# Designing a minibinder for a GCN5 family acetyltransferase

The target is a GCN5 family acetyltransferase from Micrococcales.

Target sequence: MAEPQPHDQRLHLHPVSPDDWESHRDVRLAMLQDAPDAFWFTYADEAAYDEADWRERIEGAWLVQARDASGVLGSAGLGSHWEPERATTATLFGMYVAPQARGRGVGEALVRAVLEHARRLGKSEVVLEVTSSNTAAETLYARCGFVRSGAVHDHPRRPDLREIEMVHRL

Starting binder: MSDLSDEEFDRAYEEFARLLESDDDDALVEFLRRNPDPEIEYRLWAAYAKESGGFYGGGSGSADPQAVAALRRLQSLRRIAAE

The predicted pose of the binder on its target:
Amino acid sequence: MAEPQPHDQRLHLHPVSPDDWESHRDVRLAMLQDAPDAFWFTYADEAAYDEADWRERIEGAWLVQARDASGVLGSAGLGSHWEPERATTATLFGMYVAPQARGRGVGEALVRAVLEHARRLGKSEVVLEVTSSNTAAETLYARCGFVRSGAVHDHPRRPDLREIEMVHRL
Amino acid sequence: MSDLSDEEFDRAYEEFARLLESDDDDALVEFLRRNPDPEIEYRLWAAYAKESGGFYGGGSGSADPQAVAALRRLQSLRRIAAE
Repeated sequence: MAEPQPHDQRLHLHPVSPDDWESHRDVRLAMLQDAPDAFWFTYADEAAYDEADWRERIEGAWLVQARDASGVLGSAGLGSHWEPERATTATLFGMYVAPQARGRGVGEALVRAVLEHARRLGKSEVVLEVTSSNTAAETLYARCGFVRSGAVHDHPRRPDLREIEMVHRL
Repeated sequence: MSDLSDEEFDRAYEEFARLLESDDDDALVEFLRRNPDPEIEYRLWAAYAKESGGFYGGGSGSADPQAVAALRRLQSLRRIAAE
């Protein structure tokens, strides 16, 4: 049984730059393998991306990683809302905590970093969609102040799953 | 299974993308009735999302705004096509 490292287990939040594309790719592909139903796209879809594709994705959003001495523990992102008239609404997406990092407050730290960045951008609210089977993530978001909005959509690949919208007012 | 050949997929994609960029919901419903395989529909939408405006980081409920809008429209029209 592996024990936690005894030295420097403190979390650091690292905003992702295009030069970090390899670590972003590695975390993204790991999340798609680990929890495929939590995400809309598949490992196969994204494993084919090249360096330019990854750099473009990093430039298209604000991404953050949680790190410690052992490496990358998880990641999350903040992006635009898809309805253009909701310019002051931002979207939390791509939330992932590696299995070995769970139970250490990594998820809450990532959510708080995203909310802080949204406030710095002058956003009035943050929305997310959580897959209906992912009760652990919904519990985390509720603990961070998100509430269900009442909007529900189909999962793009799994007809038995729904995407539940949650909102945090800033 | 009888996956579409690369040429068949490309032809389907060209029609799909053109219909998504139009306001002609009736034509898109007809396309969906002719193409009922949900795996193929997902692959067409995923290809559209990659080409139309970049693909922001991905994740549960998050993609390029244009790709999300297309997905919502397809979900609505798929219900009509299935009736």

All structures and outcomes here are predicted by a model, and none has been tested in the laboratory.

## The binder's glycine-rich loop and its flanking helices

Problem: Binder Ala46, in helix 3, rests on target Phe41, while Gly59, in the loop, only grazes the target. What do A46V and G59N do?

Solution: The pair is predicted to be neutral, so the starting design remains the current lead. Val46 adds contact with target Asp45, and Asn59 meets Phe39 and hydrogen-bonds to the Gly94 and Met95 backbone. Extra contacts need not make a better design.

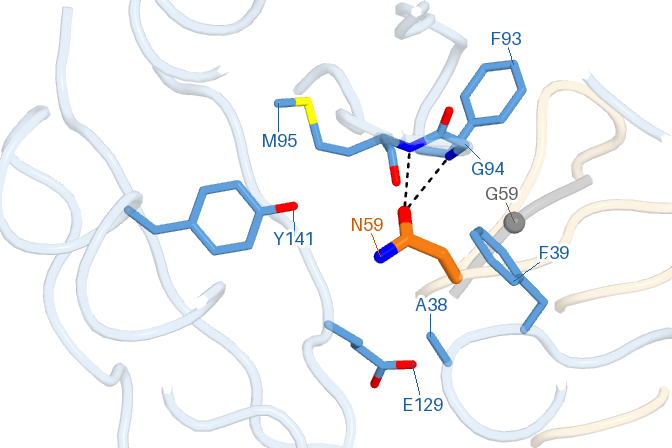
G59N near target Phe39, Gly94 and Met95, with the old side chain gray, the new one orange and target residues blue. Dashes in these pictures mark polar contacts in a single prediction; only those that persist from model to model count as bonds in the text.

Problem: Binder Gly61 lies loosely beside target Trp40. Arg72, in helix 4, contacts target Trp82 and His153 and forms a salt bridge with Glu129. How do G61L and R72V fare?

Solution: The variant is inferior by the score. Leu61 reaches target Trp40 and Glu129, but Val72 retains only Trp82, perhaps being too short to span this surface.

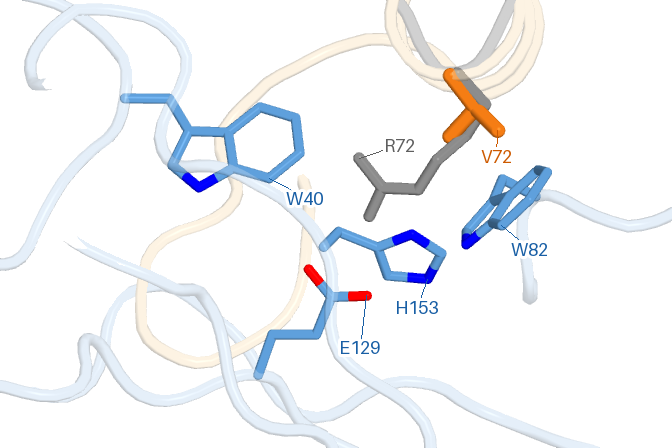
R72V with target Trp40, Trp82, Glu129 and His153.

Problem: Binder Pro65 sits against target Trp82. What if P65W accompanies R72V, again replacing the arginine that meets Trp82, His153 and Glu129?

Solution: This is also expected to be a weaker binder. Trp65 spreads over target His81, Trp82 and Val127 and hydrogen-bonds to Thr91, while Val72 keeps only His153. Suspicion falls on the shared valine, though it is never tried alone.

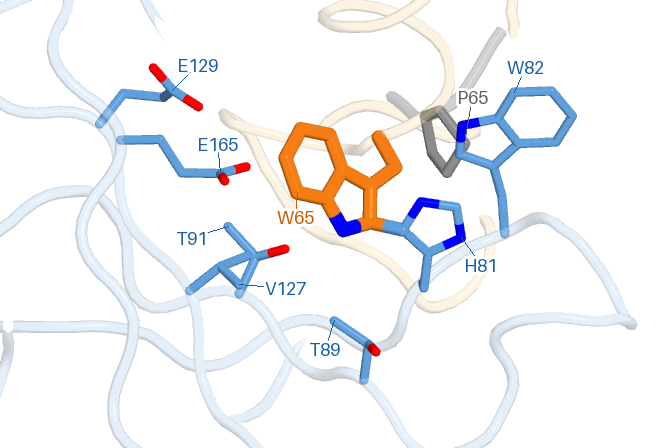
P65W among target His81, Trp82, Thr91 and Val127.

Problem: Binder Gly61 has little contact, and its neighbor Ser62 leans on target Phe93. What comes of G61D with S62G?

Solution: The pair is predicted to improve binding and becomes the current lead. The pose shifts, and Asp61 forms a salt bridge with target Arg28, nestles against Phe39 and Trp40, and hydrogen-bonds to the Trp40 and Phe41 backbone. A short carboxylate suits a site offering both positive charge and backbone NH groups. Gly62 largely releases Phe93 and may let the loop bend into place.

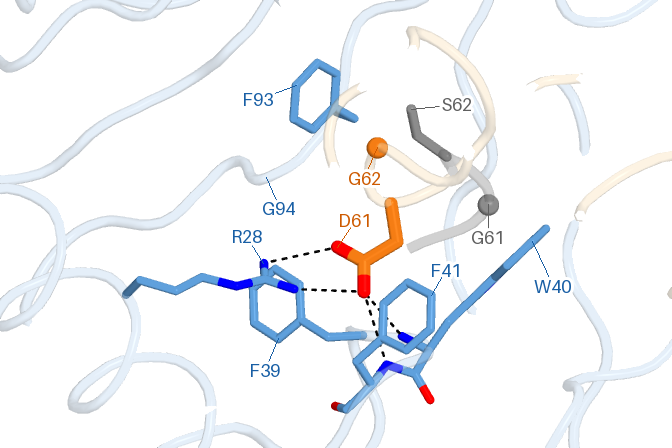
G61D and S62G near target Arg28, Trp40, Phe41 and Phe93, with the old binder laid onto the new pose.

Problem: Binder Gly62 now just brushes target Phe93, and Gln75 rests on target Asp154, hydrogen-bonding to its backbone. Where do G62S and Q75N lead?

Solution: They are predicted to impair binding severely. Ser62 regains target Phe93, but Asn75, one carbon shorter than glutamine, hardly reaches Asp154. The lost hydrogen bond, a less flexible loop, or both could be responsible.

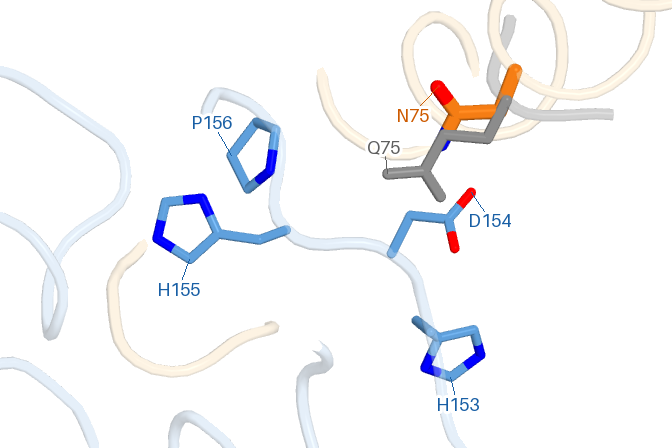
Q75N beside target His153, Asp154 and Pro156.

## Along the loop and into the helices

Problem: Binder Ala49, in helix 3, touches target Phe41, and Gly58 makes a backbone hydrogen bond to target Thr91. What happens with A49E and G58R?

Solution: Superior by the score, this variant takes over as the current lead. Glu49 keeps target Phe41 and adds a salt bridge to Arg57. Arg58 pairs with target Glu56, lies along Arg57 despite their like charges, and makes backbone hydrogen bonds with Gly60 and Ser80. Together they plausibly complement the target's adjacent negative and positive charges.

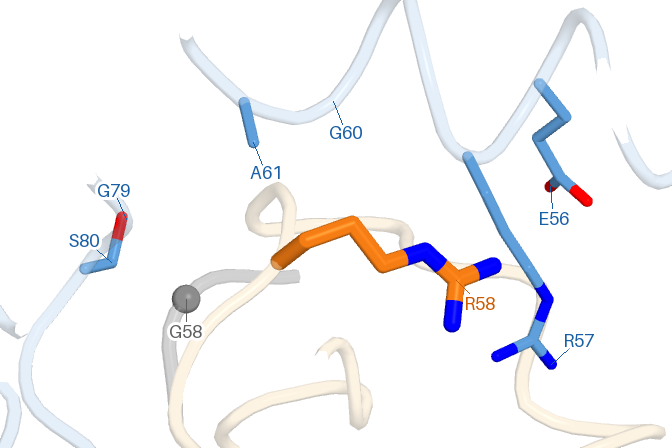
G58R with target Glu56, Arg57, Gly60 and Ser80.

Problem: Binder Gly57 skims target Gly60, while Leu71 packs against target Trp40 and Pro156. What is the effect of G57S and L71K?

Solution: A much weaker binder is expected. Ser57 gains a hydrogen bond to target Ser80, but Lys71 loses Pro156, as does binder Tyr42. A charged side chain probably suits this nonpolar patch less well than leucine.

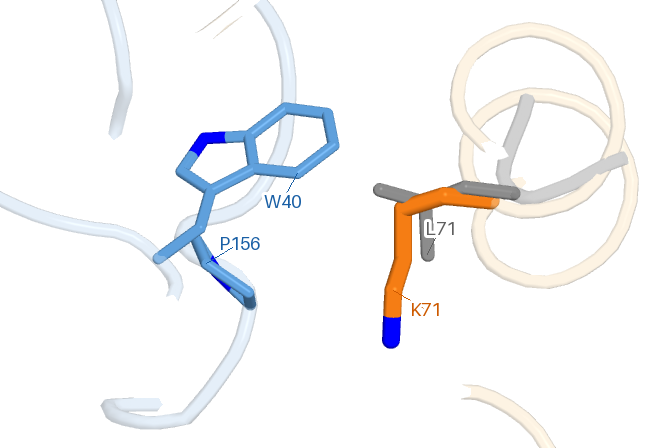
L71K beside target Trp40 and Pro156.

Problem: Binder Asp61 engages target Arg28 and the stretch from Phe39 to Phe41, and Pro65 touches target Trp82. How does the design respond to D61P and P65N?

Solution: The combination is predicted to be strongly deleterious. Asn65 still meets target Trp82, but the pose shifts and Pro61 holds no lasting contact. Proline has neither the charge nor the hydrogen-bonding side chain that seemed to anchor the loop.

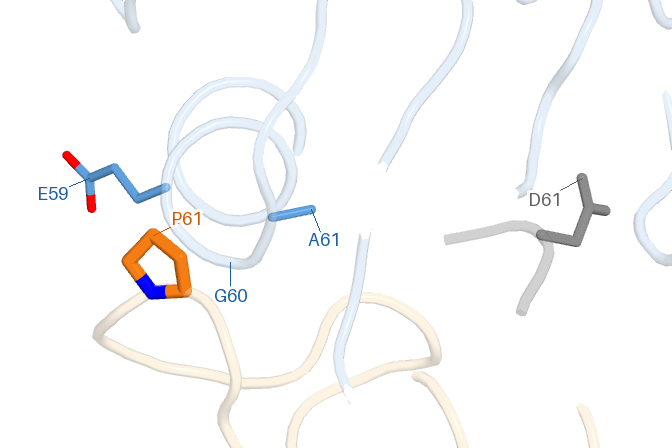
D61P with target Glu59, Gly60 and Ala61, the old binder laid onto the new pose.

Problem: Binder Ser60 touches target Trp40, and Val68 touches both Trp40 and Trp82. S60T and V68L each add one carbon. With what result?

Solution: The variant is inferior by the score. Thr60 adds contact with target Glu129, and Leu68 keeps both tryptophans. These contacts do not explain the decline.

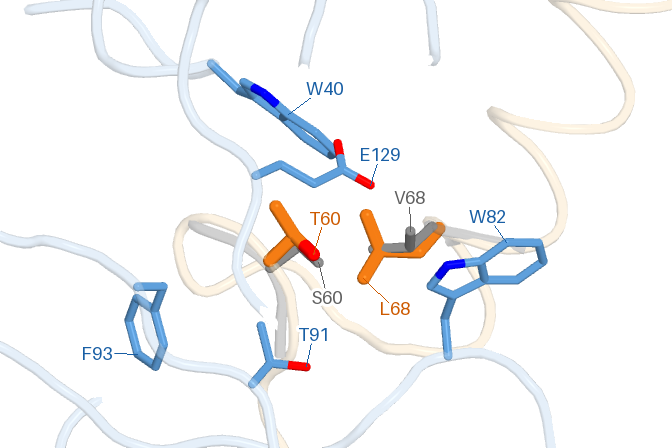
S60T and V68L near target Trp40, Trp82 and Glu129.

Problem: Binder Asp61 bonds to target Arg28 and the Trp40 and Phe41 backbone, while Ala63 rests on Phe41. What follows from D61E and A63R?

Solution: Predicted binding is badly impaired. Glu61 preserves the salt bridge to target Arg28 but none of aspartate's other contacts, and Arg63 trades Phe41 for Trp40. Side-chain length at 61 may matter as well as charge, although the arginine could share the blame.

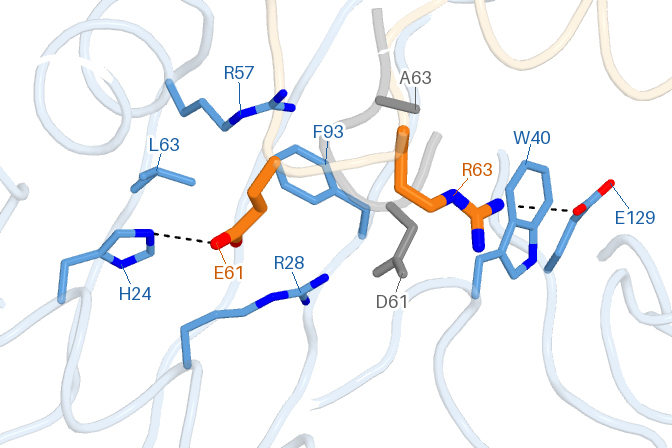
D61E and A63R near target Arg28, Trp40 and Arg57, with the old binder laid onto the new pose.

## Helices 3 and 4 and the loop between them

Problem: In the current lead, binder Ala46 has no consistent contact, while Arg72 meets target Trp82 and His153 and pairs with Glu129. What do A46V and R72Y bring?

Solution: They are predicted to be beneficial, and both are carried forward. Val46 reaches target Phe41 and Asp45. Tyr72 gives up the salt bridge but touches Trp40 as well as Trp82 and His153, while binder Ser60 now hydrogen-bonds to Glu129. A broad ring plausibly fits this aromatic cluster, though valine may also contribute.

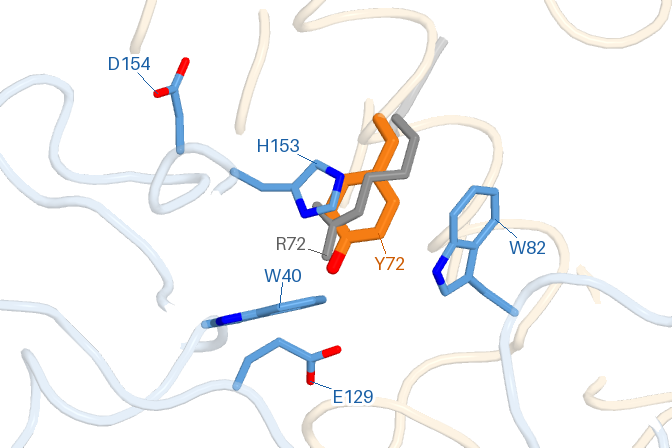
R72Y with target Trp40, Trp82, Glu129 and His153.

Problem: Binder Asp61 holds target Arg28 and the Trp40 and Phe41 backbone, and Tyr72 contacts Trp40, Trp82 and His153. What if D61G and Y72R restore both original residues?

Solution: The reversal is expected to give a weaker binder. Arg72 recovers the salt bridge to target Glu129 but loses Trp40, and Gly61 makes only glancing contact. This supports the value of aspartate and tyrosine as a pair without separating them.

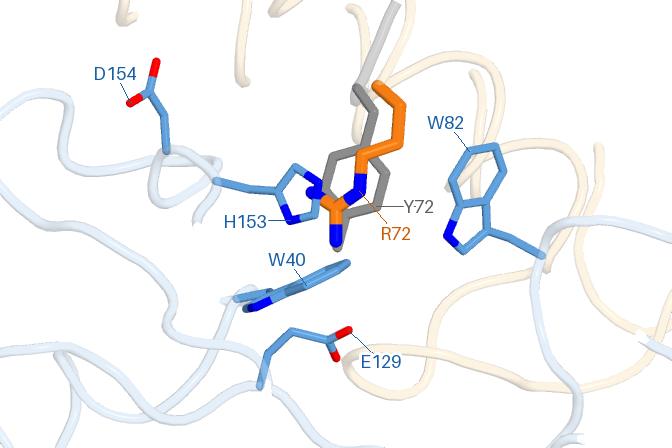
Y72R with target Trp40, Trp82, Glu129 and His153.

Problem: Binder Lys50 lies on target Tyr49 and forms a salt bridge with Asp53, whereas Gly59 scarcely meets Ser80, Thr91 and Phe93. How do K50H and G59L compare with the current lead?

Solution: They are far inferior by the score. His50 keeps target Tyr49 but loses the salt bridge. Leu59 contacts Trp82 and Thr91, yet binder Tyr56, Arg58 and Ser60 all lose polar contacts, suggesting that its bulk disturbs the loop.

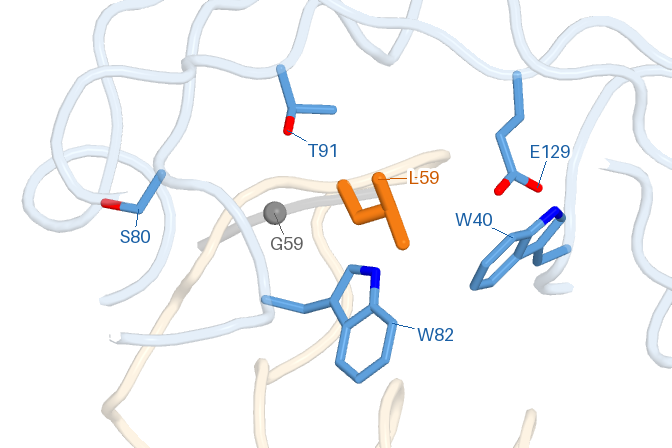
G59L near target Ser80, Trp82 and Thr91.

Problem: Two binder glycines sit lightly on the target, Gly53 by Glu56 and Gly62 by Arg57 and Phe93. What do G53V and G62K change?

Solution: The pair is predicted to be highly deleterious. Val53 gains nothing, while Lys62 reaches target Trp40 and Thr91 and pairs with Glu129. Backbone hydrogen bonds from binder Tyr56 and Arg58 to target Ser80 disappear, so the loop's shape may depend on one or both glycines.

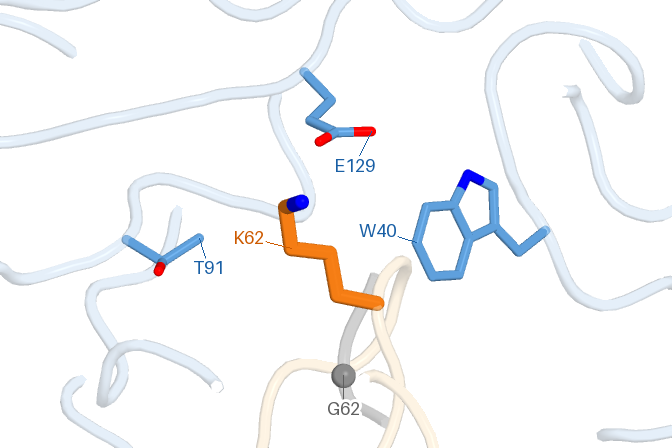
G62K with target Trp40, Thr91 and Glu129, the old binder laid onto the new pose.

## The contacts around the target's Phe41, Trp40 and Asp154

Problem: Binder Glu49 touches target Phe41 and pairs with Arg57, while Gly59 has only slight contact. What is the effect of E49L and G59M?

Solution: This variant is expected to be a far weaker binder. Leu49 retains target Phe41 without the salt bridge, and Met59 makes a backbone hydrogen bond to Arg57. The pose shifts, and binder Lys50 loses target Tyr49 and Asp53. Either the missing charge or the bulkier loop could unseat helix 3.

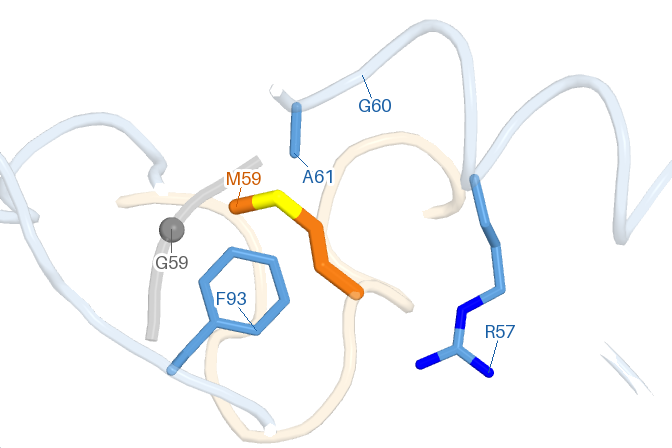
G59M near target Arg57, Gly60 and Phe93, with the old binder laid onto the new pose.

Problem: Binder Asp61 pairs with target Arg28, and Tyr72 lies against target Trp40, Trp82 and His153. What happens with D61R and Y72R?

Solution: The variant is much inferior by the score, and the model cannot place it reliably. The same Arg72 costs less alongside Gly61, which implicates Arg61, perhaps through repulsion from target Arg28.

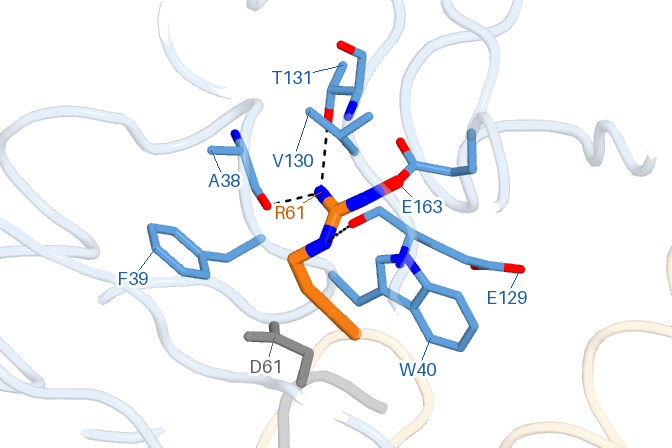
D61R near target Phe39, Trp40 and Glu129.

Problem: Binder Leu71 covers target Trp40 and Pro156, next to Tyr72 on the aromatic cluster. How do L71A and Y72P fare?

Solution: They are predicted to impair binding greatly, and no dependable pose emerges. Both remove nonpolar surface, and proline may also distort helix 4.

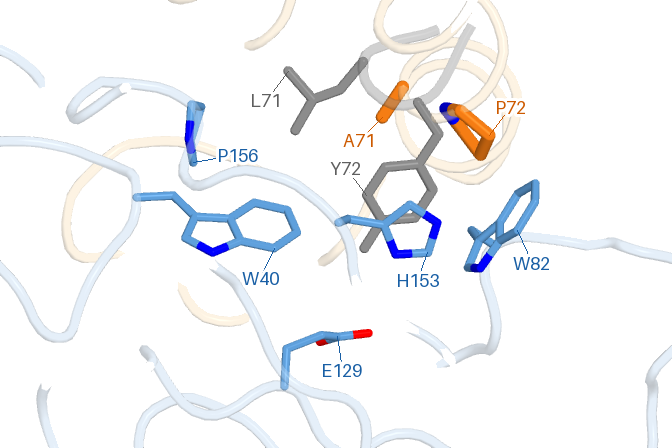
Y72P and L71A near target Trp40, Trp82, His153 and Pro156, with the variant laid onto the earlier design's pose.

Problem: Binder Glu49 forms a salt bridge with target Arg57, and Gln75 hydrogen-bonds to the backbone of target Asp154. What do E49K and Q75R do?

Solution: The predicted effect is severely deleterious, and the pose is too uncertain to assign contacts. Lysine would face the like charge of target Arg57, and arginine may not reproduce glutamine's fit.

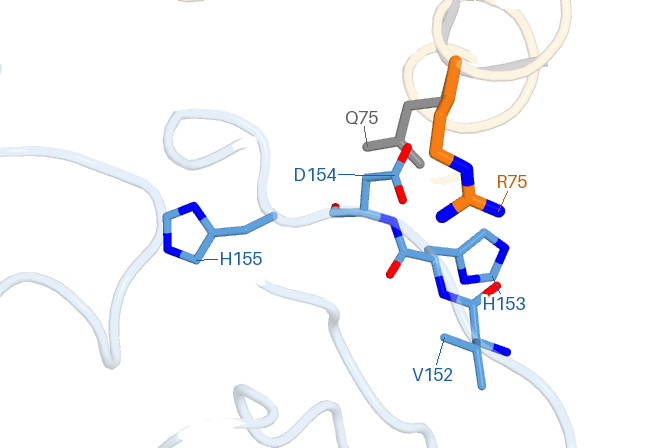
Q75R near target His153, Asp154 and His155, with the variant laid onto the earlier design's pose.

## What the target asks of a binder

The best design carries A46V, A49E, G58R, G61D, S62G and R72Y. It is far superior to the start by the score, and its interface is modelled with confidence.

Final binder: MSDLSDEEFDRAYEEFARLLESDDDDALVEFLRRNPDPEIEYRLWVAYEKESGGFYGRGSDGADPQAVAALYRLQSLRRIAAE

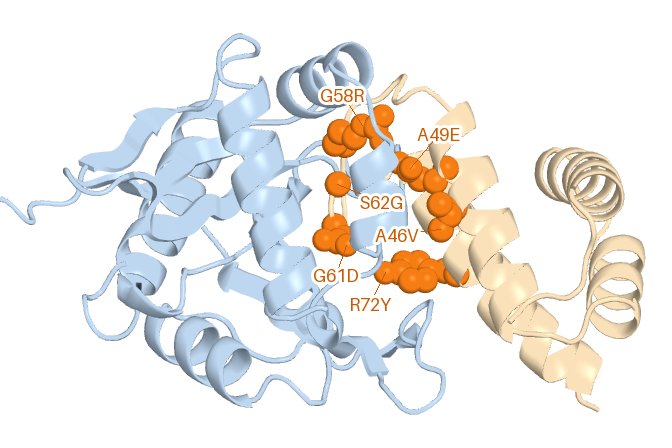
The final complex, with the target pale blue, the binder pale orange and the side chains that differ from the start as orange spheres.

Because the mutations come in pairs, single-position preferences are inferences. In the loop, the predictions favor a short acid, Asp61, against target Arg28 and the Trp40 and Phe41 backbone, with Arg58 facing Glu56 and glycine at 62.

In helix 3, they favor Val46 on target Phe41 and complementary charges: Glu49 for Arg57 and Lys50 for Asp53. Binder Tyr42 and Trp45, never varied, also hold the target's Trp40 and Phe41 region.

In helix 4, they favor nonpolar and aromatic side chains, with Val68, Leu71 and Tyr72 covering target Trp40, Trp82, His153 and Pro156. Gln75 and the unvaried Arg79 supply polar contacts to target Asp154.

The predictions argue against positive charge at binder positions 49, 61 and 71, valine or proline at 72, and large nonpolar residues in place of the loop's glycines. An added contact is seldom worth disturbing those already in place.